# Minibinder design against an Acinetobacter immunity protein 63 domain

A tryptophan, the only one in the target sequence, sits on a strand in a site that also takes in several helices and loops. The target was an Immunity protein 63 domain-containing protein from Acinetobacter, possibly a single domain of it. All structures and binding changes described here were predicted by computer, and none was measured in the lab.

Target: MANSLELESLVNKLISTYLLKGIQPDDLATALFEEEYEEFIITKNRTTDVLVVKLSFFEINDEDISTLHKFRYTYEMSTKTLIKIEQSIGAGKFKIQWDRSIVIQELMSSIGNLISPEDFKKMYLDNLPKDVSSKLYLVA

Starting binder: QRLLDLALEMEENPEEYVDEYVEIHGGGKNGRKSKRLKKIATKAFERDFKEVVEELKEEEEEELEQ

The predicted pose of the binder on its target:
């Protein structure tokens, strides 16, 4: 069935979303002198196992207006994994641009439209990376 | 088997993964200064992606061991 190719693509995207760690604070910091960041701030909270990088720069929009863009990258420190990215434009509030859990939930929903949970478990779960399969039980 | 197939597919088709990663992690859509962040994100993707491919190959080898 044509759905098997779509299902394979969704499963591969699910696995990659779990396993790709994301851009790291070291990567963001490499251009401190070459990038015109207005600010670059790292905050650690060892109690919550969270590291946050806040950075900002001016961007010219389609109307030739310079606005300040602020980005907030949130990490789980123990795994060095990017959890979410938030953006604020001008005086706007921070809005989620990307959240790993939301992406995973959307992928699982799409997979669920193509295959039952029982069939997914039978066909795929034993063939997924162990970290992914264990996390899938927690999300479902 | 499945993990090796995925590792080979990723290794042969990085373009299917790179654009979304770079757009999202490199400061969002279009902007002159975001071009540099997107270049930084591209380099980060190459490292991150290679590590994932290697991890998948290693896990497949572990499953073959008794």
């Amino acid at each position: 069935m044509a759905n098997s190719l779509e299902l394979e693509s969704l499963v591969n995207k699910l696995i990659s979303t779990y396993l790709l760690k994301g851009i790291q604070p070291d990567d963001l910091a490499t251009a401190l002198f070459e990038e015109e960041y207005e600010e670059f701030i790292i905050t650690k909270n060892r109690t919550t196992d969270v590291l946050v990088v806040k950075l900002s720069f001016f961007e010219i929009n389609d109307e030739d207006i310079s606005t300040l863009h602020k980005f907030r990258y949130t990490y789980e420190m123990s795994t060095k994994t990017l959890i979410k990215i938030e953006q604020s434009i001008g005086a706007g509030k921070f809005k989620i641009q990307w959240d790993r859990s939301i992406v995973i939930q959307e992928l699982m929903s799409s997979i669920g439209n193509l295959i039952s949970p029982e069939d997914f478990k039978k066909m795929y779960l034993d063939n997924l990376p162990k970290d992914v399969s264990s996390k899938l039980y927690l999300v479902a | 088997q499945r993990l090796l197939d995925l590792a080979l597919e990723m290794e042969e088709n990085p373009e299917e993964y790179v654009d979304e990663y770079v757009e999202i992690h490199g400061g969002g859509k279009n902007g002159r200064k975001s071009k540099r962040l997107k270049k930084i994100a591209t380099k980060a993707f190459e490292r991150d992606f290679k590590e994932v491919v290697e991890e998948l190959k290693e896990e497949e080898e572990e499953e073959l061991e008794q």

The binder had 66 residues and three helices. Each round mutated the running best and was compared with it.

Round 1. I24T/H25Q gave a predicted gain and became the running best. In the binder's second helix, T24 lay against target W98, as isoleucine had. Q25 kept the histidine's contacts, including hydrogen bonds with target I23 and Y73, and also reached target I85. A flexible amide may have suited this spot, but neither mutation was tested alone.

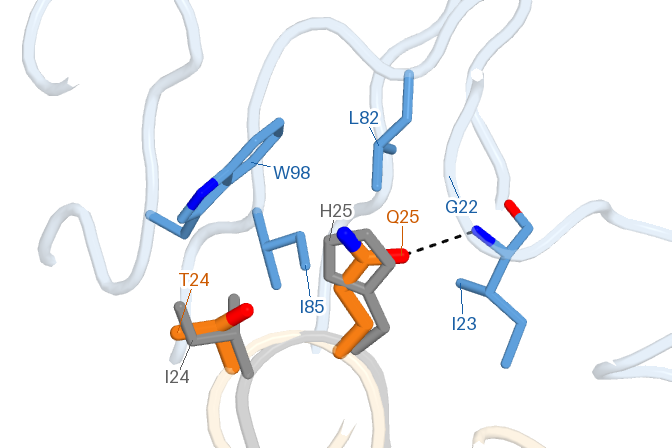
H25Q and I24T beside target G22, I23, L82, I85 and W98, with old side chains gray, new ones orange and target residues blue. In every panel, a dashed line is a polar contact in that particular model; the text goes by what most predictions agree on, which may be fewer bonds.

Round 2. R32Y/K33Q/A44R/F49S brought a large predicted loss, with no reliable placement of the binder. All four sites were in the third helix. R32 and K33 had hydrogen-bonded to target E59, and K33 to the target F58 backbone too. A44 had rested on target I23 and D27, and F49 on target L20. Any of the four could have been responsible.

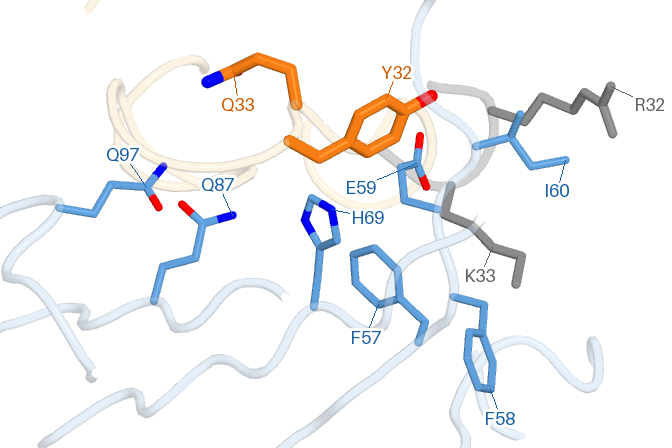
R32Y and K33Q, laid onto the earlier design's pose, near target F57, F58, E59 and I60.

Round 3. With E20Y, the result was a large predicted loss. The second-helix glutamate had only brushed target K13, and the tyrosine merely grazed target T17, V103 and L107. Binder Y17 lost target S16, and binder Q25 lost its hydrogen bond to target Y73. The ring may have disturbed how the helix sat in this design.

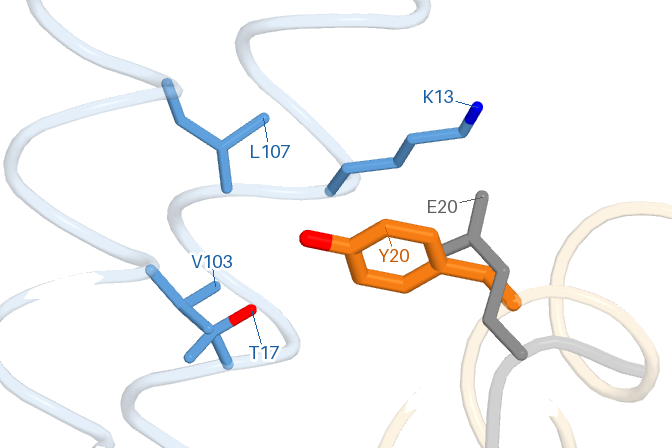
E20Y with target K13, T17, V103 and L107.

Round 4. K33P produced a predicted loss. The lysine's hydrogen bonds to target F58 and E59 disappeared, and proline made no lasting contact. Binder Y21 also lost its bond to the target G22 backbone. Proline has no backbone NH to donate and can distort a helix, either of which might have mattered.

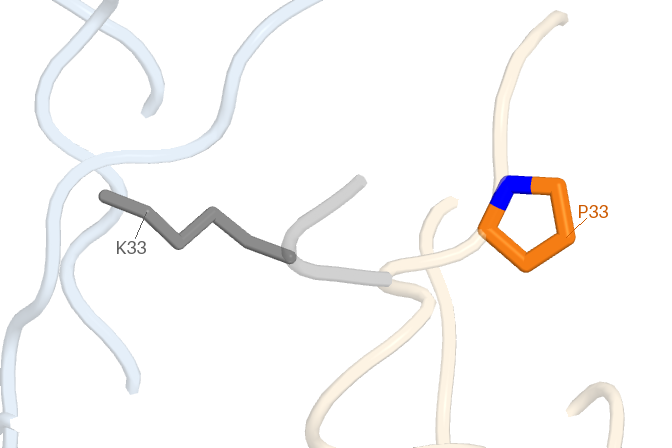
K33P, with the old binder laid onto the new pose and no target residue close enough to draw.

Round 5. K39R left predicted binding essentially unchanged, so the running best stayed. Neither side chain at this third-helix position held a contact with the target, and the swap preserved the charge.

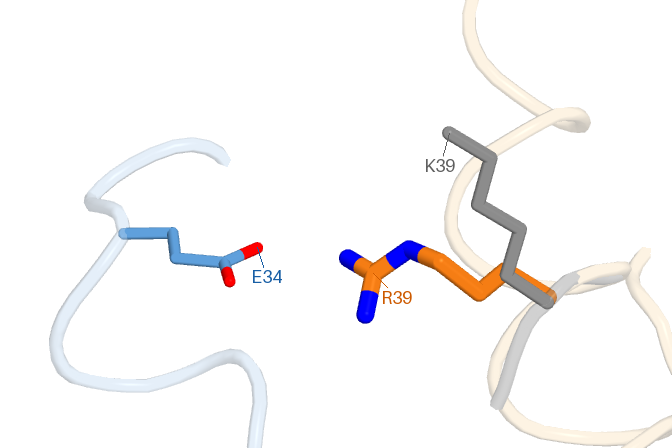
K39R near target E34.

Round 6. G31K led to a predicted loss. The loop glycine had grazed target E59, whereas lysine grazed target H69 and I89. Binder R32 gained hydrogen bonds to target Q87, but binder R36 lost its salt bridge to target E34, and binder Y21 its bond to target G22. The loop may have needed glycine's backbone freedom.

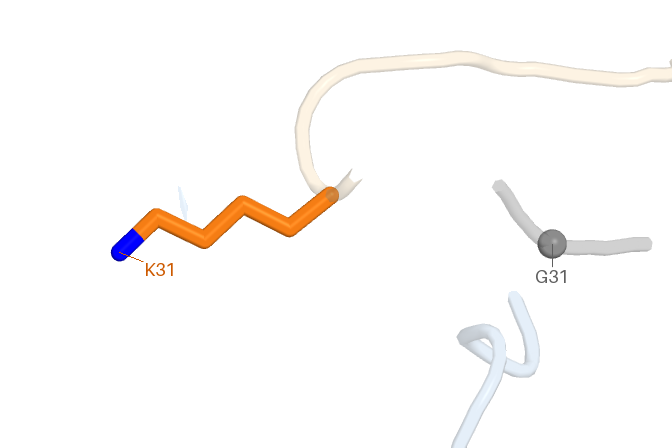
G31K, with the old binder laid onto the new pose and no target residue within drawing range.

Round 7. E9R/V18L/E20Y/R36I yielded a predicted gain and was carried forward. In the first helix, E9 had hardly reached target N12. R9 hydrogen-bonded to it, met target I15 and formed a salt bridge with target E8, a natural partner for a positive charge. I36 traded salt bridges with target E34 and E36 for contact with target E35 and F57. Position 18 stayed out of contact. The pose shifted, and binder E16 and Y17 also bonded to target N12. Y20 now lay against target K13, so its effect in round 3 may have depended on context. No single mutation could be credited.

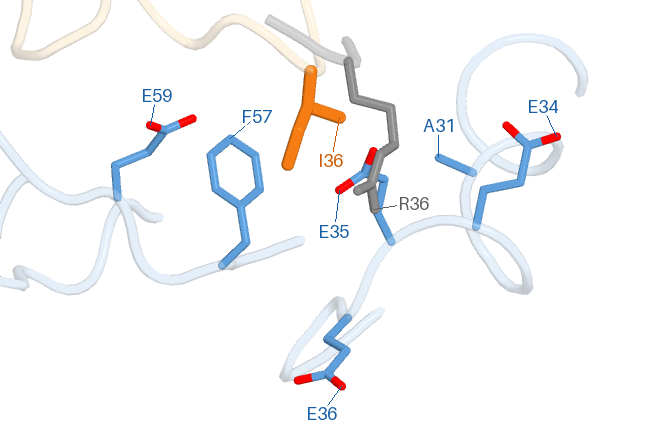
R36I among target A31, E34, E35, E36, F57 and E59.

Round 8. A large predicted loss followed T24I/R32G/D48P/E55Q, and the binder found no dependable pose. T24 had touched target W98, R32 had paired with target E59, and E55 had no steady partner. D48, in the third helix, had contacted target L20 and hydrogen-bonded to the backbone of target K21 and G22. Losing those bonds, or putting proline and glycine into a helix, were plausible causes.

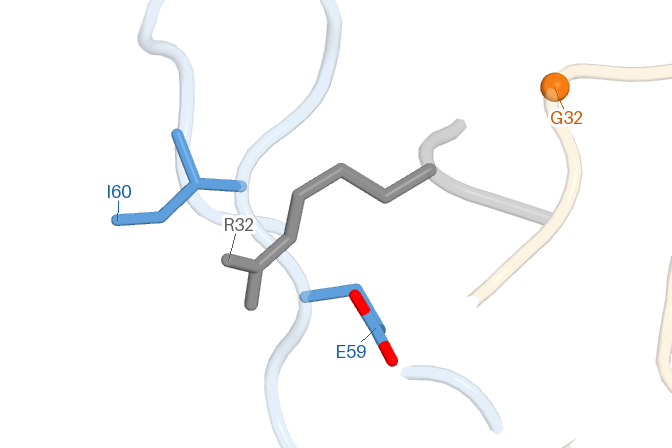
R32G, laid onto the earlier design's pose, near target E59 and I60.

Round 9. R9I/Y20E/G27F/I40Y came out as a large predicted loss. I9 gave up the arginine's links to target E8 and N12, and E20 left target K13. In the loop, F27 settled against target F71 and Y73. In the third helix, Y40 exchanged target D27 and L28 for T30, A31 and E34. The pose moved, and binder E16 and Y17 lost their bonds to target N12, which the new aromatic contacts apparently could not offset.

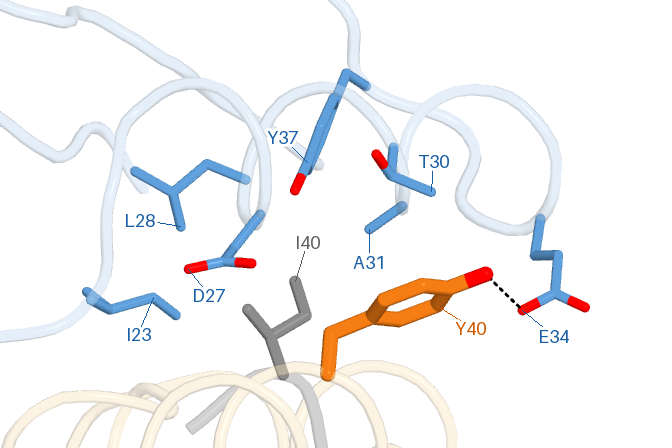
I40Y with target I23, D27, L28, T30, A31, E34 and Y37.

Round 10. A44V caused a large predicted loss. Alanine had fitted against target I23 and D27, but valine kept only D27. Farther off, binder E16 lost target N12 and binder Y17 lost target S16. The space probably had room for little more than a methyl group, so a branched side chain may have displaced the binder.

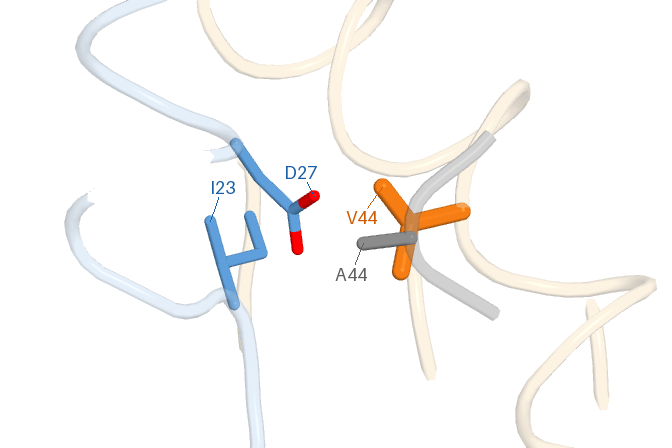
A44V beside target I23 and D27.

Round 11. For Y17S/Y20E/T24V/D48I, the outcome was a large predicted loss. In the second helix, S17 kept none of the tyrosine's contacts with target N12, I15 and S16. E20 only skimmed target K13, while V24 stayed on target W98. I48 could not replace the aspartate's hydrogen bonds to target K21 and G22. The pose shifted, and the changes at 17 and 48 seemed the likeliest causes.

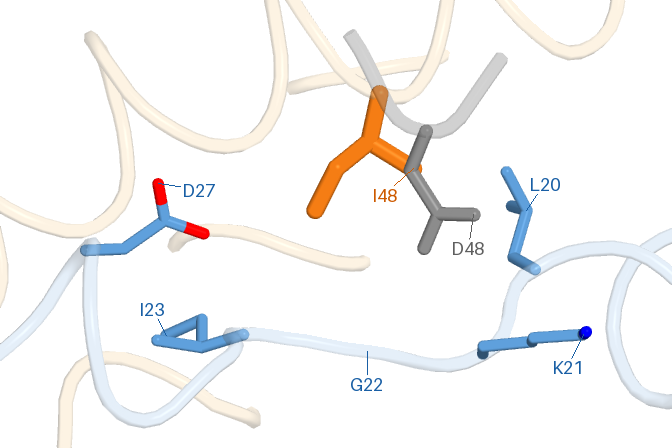
D48I with target L20, K21, G22, I23 and D27.

Round 12. R9N/A44Y resulted in a large predicted loss. N9 lost the arginine's hold on target E8, N12 and I15. Like valine before it, Y44 touched target D27 but not I23. This fitted the idea of a cramped space at 44, though the two effects were not separated.

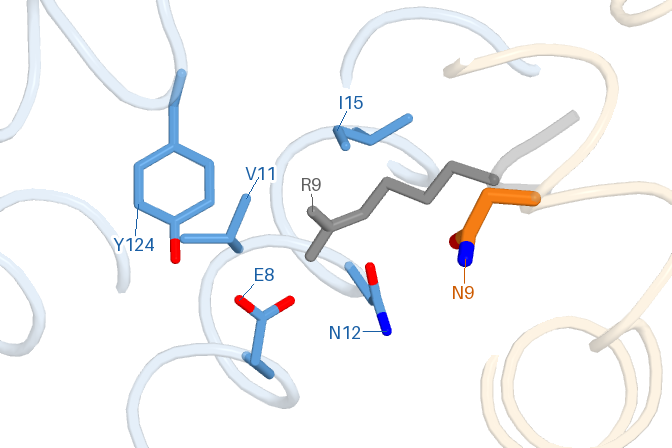
R9N near target E8, V11, N12, I15 and Y124.

Round 13. Y17K/L56F registered a predicted loss. K17 still bonded to target N12 and touched S16, but no longer met I15. In the third helix, F56 made fuller contact with target L19 than leucine had. The tyrosine ring may have covered target I15 in a way that neither lysine nor serine could, although F56 might also have contributed.

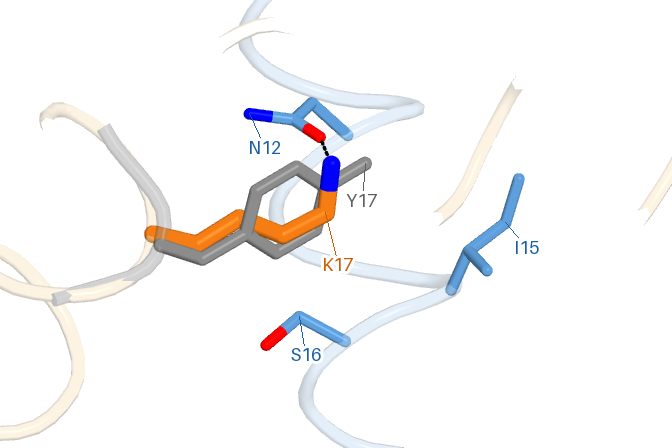
Y17K with target N12, I15 and S16.

Round 14. L3Y delivered a predicted gain and became the running best. The first-helix leucine had scarcely reached target P129. Tyrosine lay against both P129 and D131 and hydrogen-bonded to D131. Binder R2 added contacts with target D126 and N127, and binder L6 with target L128. Aromatic rings sit well on proline, and this one also offered a hydroxyl to the aspartate, which likely explained the gain.

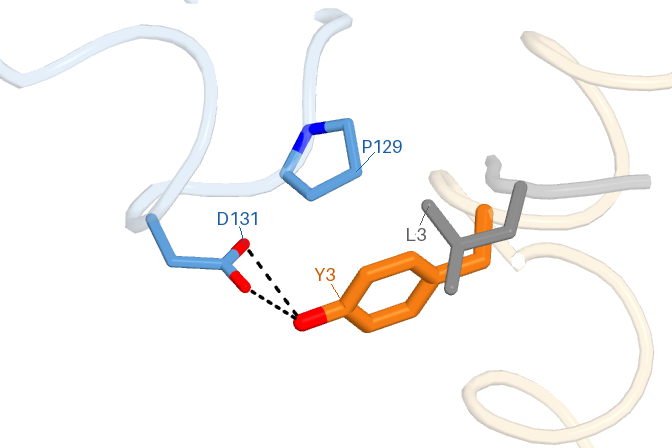
L3Y beside target P129 and D131.

Round 15. Y3H/Y20D/Q25W/R47N showed a large predicted loss. H3 kept target P129 but lost D131, and N47, in the third helix, lost the salt bridge to target D27. D20 formed a salt bridge with target K13. W25 spread over target L20, G22, I23, L82 and W98, without glutamine's bond to the I23 backbone. Binder E59 also came close to the like-charged target D131. The lost polar links may have outweighed the added contact.

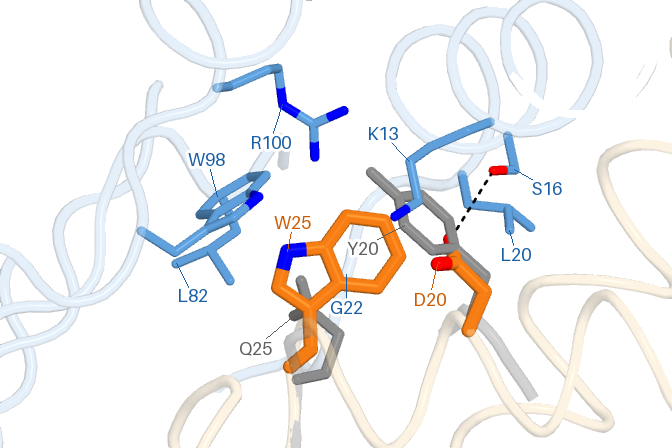
Q25W and Y20D with target K13, S16, L20, G22, L82, W98 and R100.

Round 16. R32K made no appreciable predicted difference and was not kept. By this stage R32 had no stable target partner, and lysine found none either, although binder S34 picked up target F57.

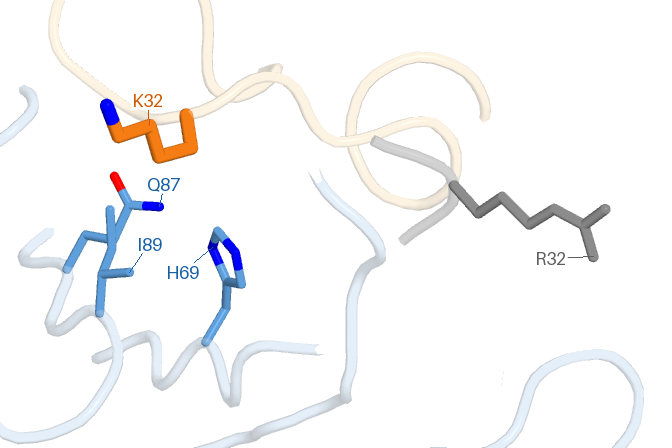
R32K, with the old binder laid onto the new pose, near target H69, Q87 and I89.

Round 17. A41E/D48A gave a large predicted loss. Position 41, in the third helix, only grazed target I23 before and after. A48 lost the bonds to target K21 and G22, and binder Y21 lost its own bond to G22. The missing aspartate was the likelier cause, but a new charge beside target I23 could not be excluded.

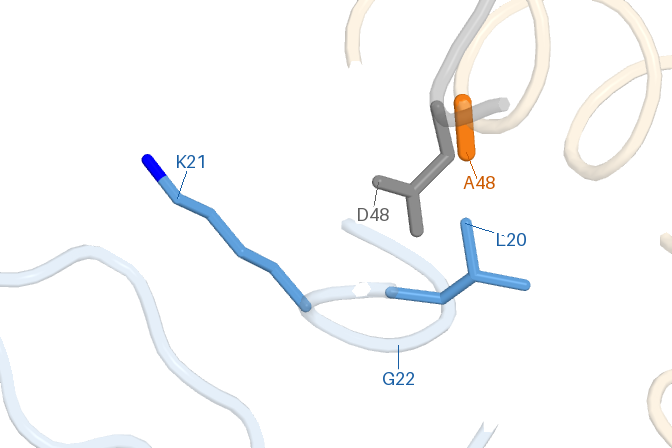
D48A with target L20, K21 and G22.

The best design overall came from round 14 and carried L3Y/E9R/V18L/E20Y/I24T/H25Q/R36I. It showed a large predicted gain over the start, and its interface was modelled with confidence.

Final binder: QRYLDLALRMEENPEEYLDYYVETQGGGKNGRKSKILKKIATKAFERDFKEVVEELKEEEEEELEQ

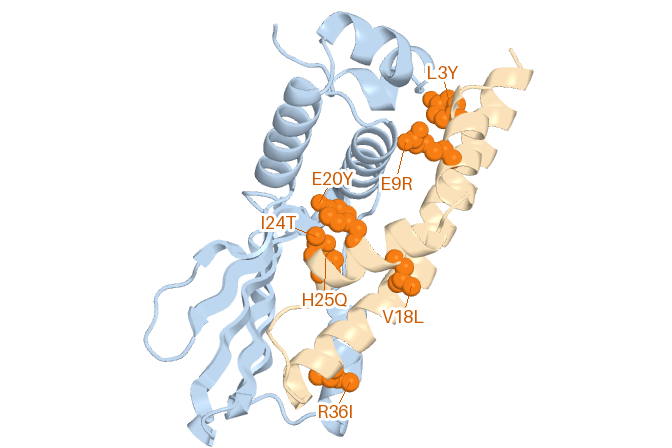
The final complex, with the target pale blue, the binder pale orange and side chains that differ from the start as orange spheres.

The predictions favored polar side chains that bonded to the backbone of the target's K21–I23 loop: binder Y21, Q25 and D48. Every variant lacking D48 had a large predicted loss, though each carried other mutations. Beside that loop they favored a small alanine at binder 44, with binder R47 pairing with target D27. Binder L37, I40, F45 and V52 supplied nonpolar contact with target F57, L28, L20 and L19.

Along the target's first helix, the favored design placed binder R9 opposite E8, bonded to N12 through binder R9, E16 and Y17, and covered I15 with the Y17 ring. The clearest single predicted gain came from tyrosine at binder 3, which met both target P129 and D131.

The predictions argued against larger residues at binder 44, proline at 33, lysine in place of G31, and trading hydrogen bonds or salt bridges for bulk. Tyrosine at binder 20 appeared to depend on the accompanying mutations, and swaps between lysine and arginine at 32 and 39 made little difference.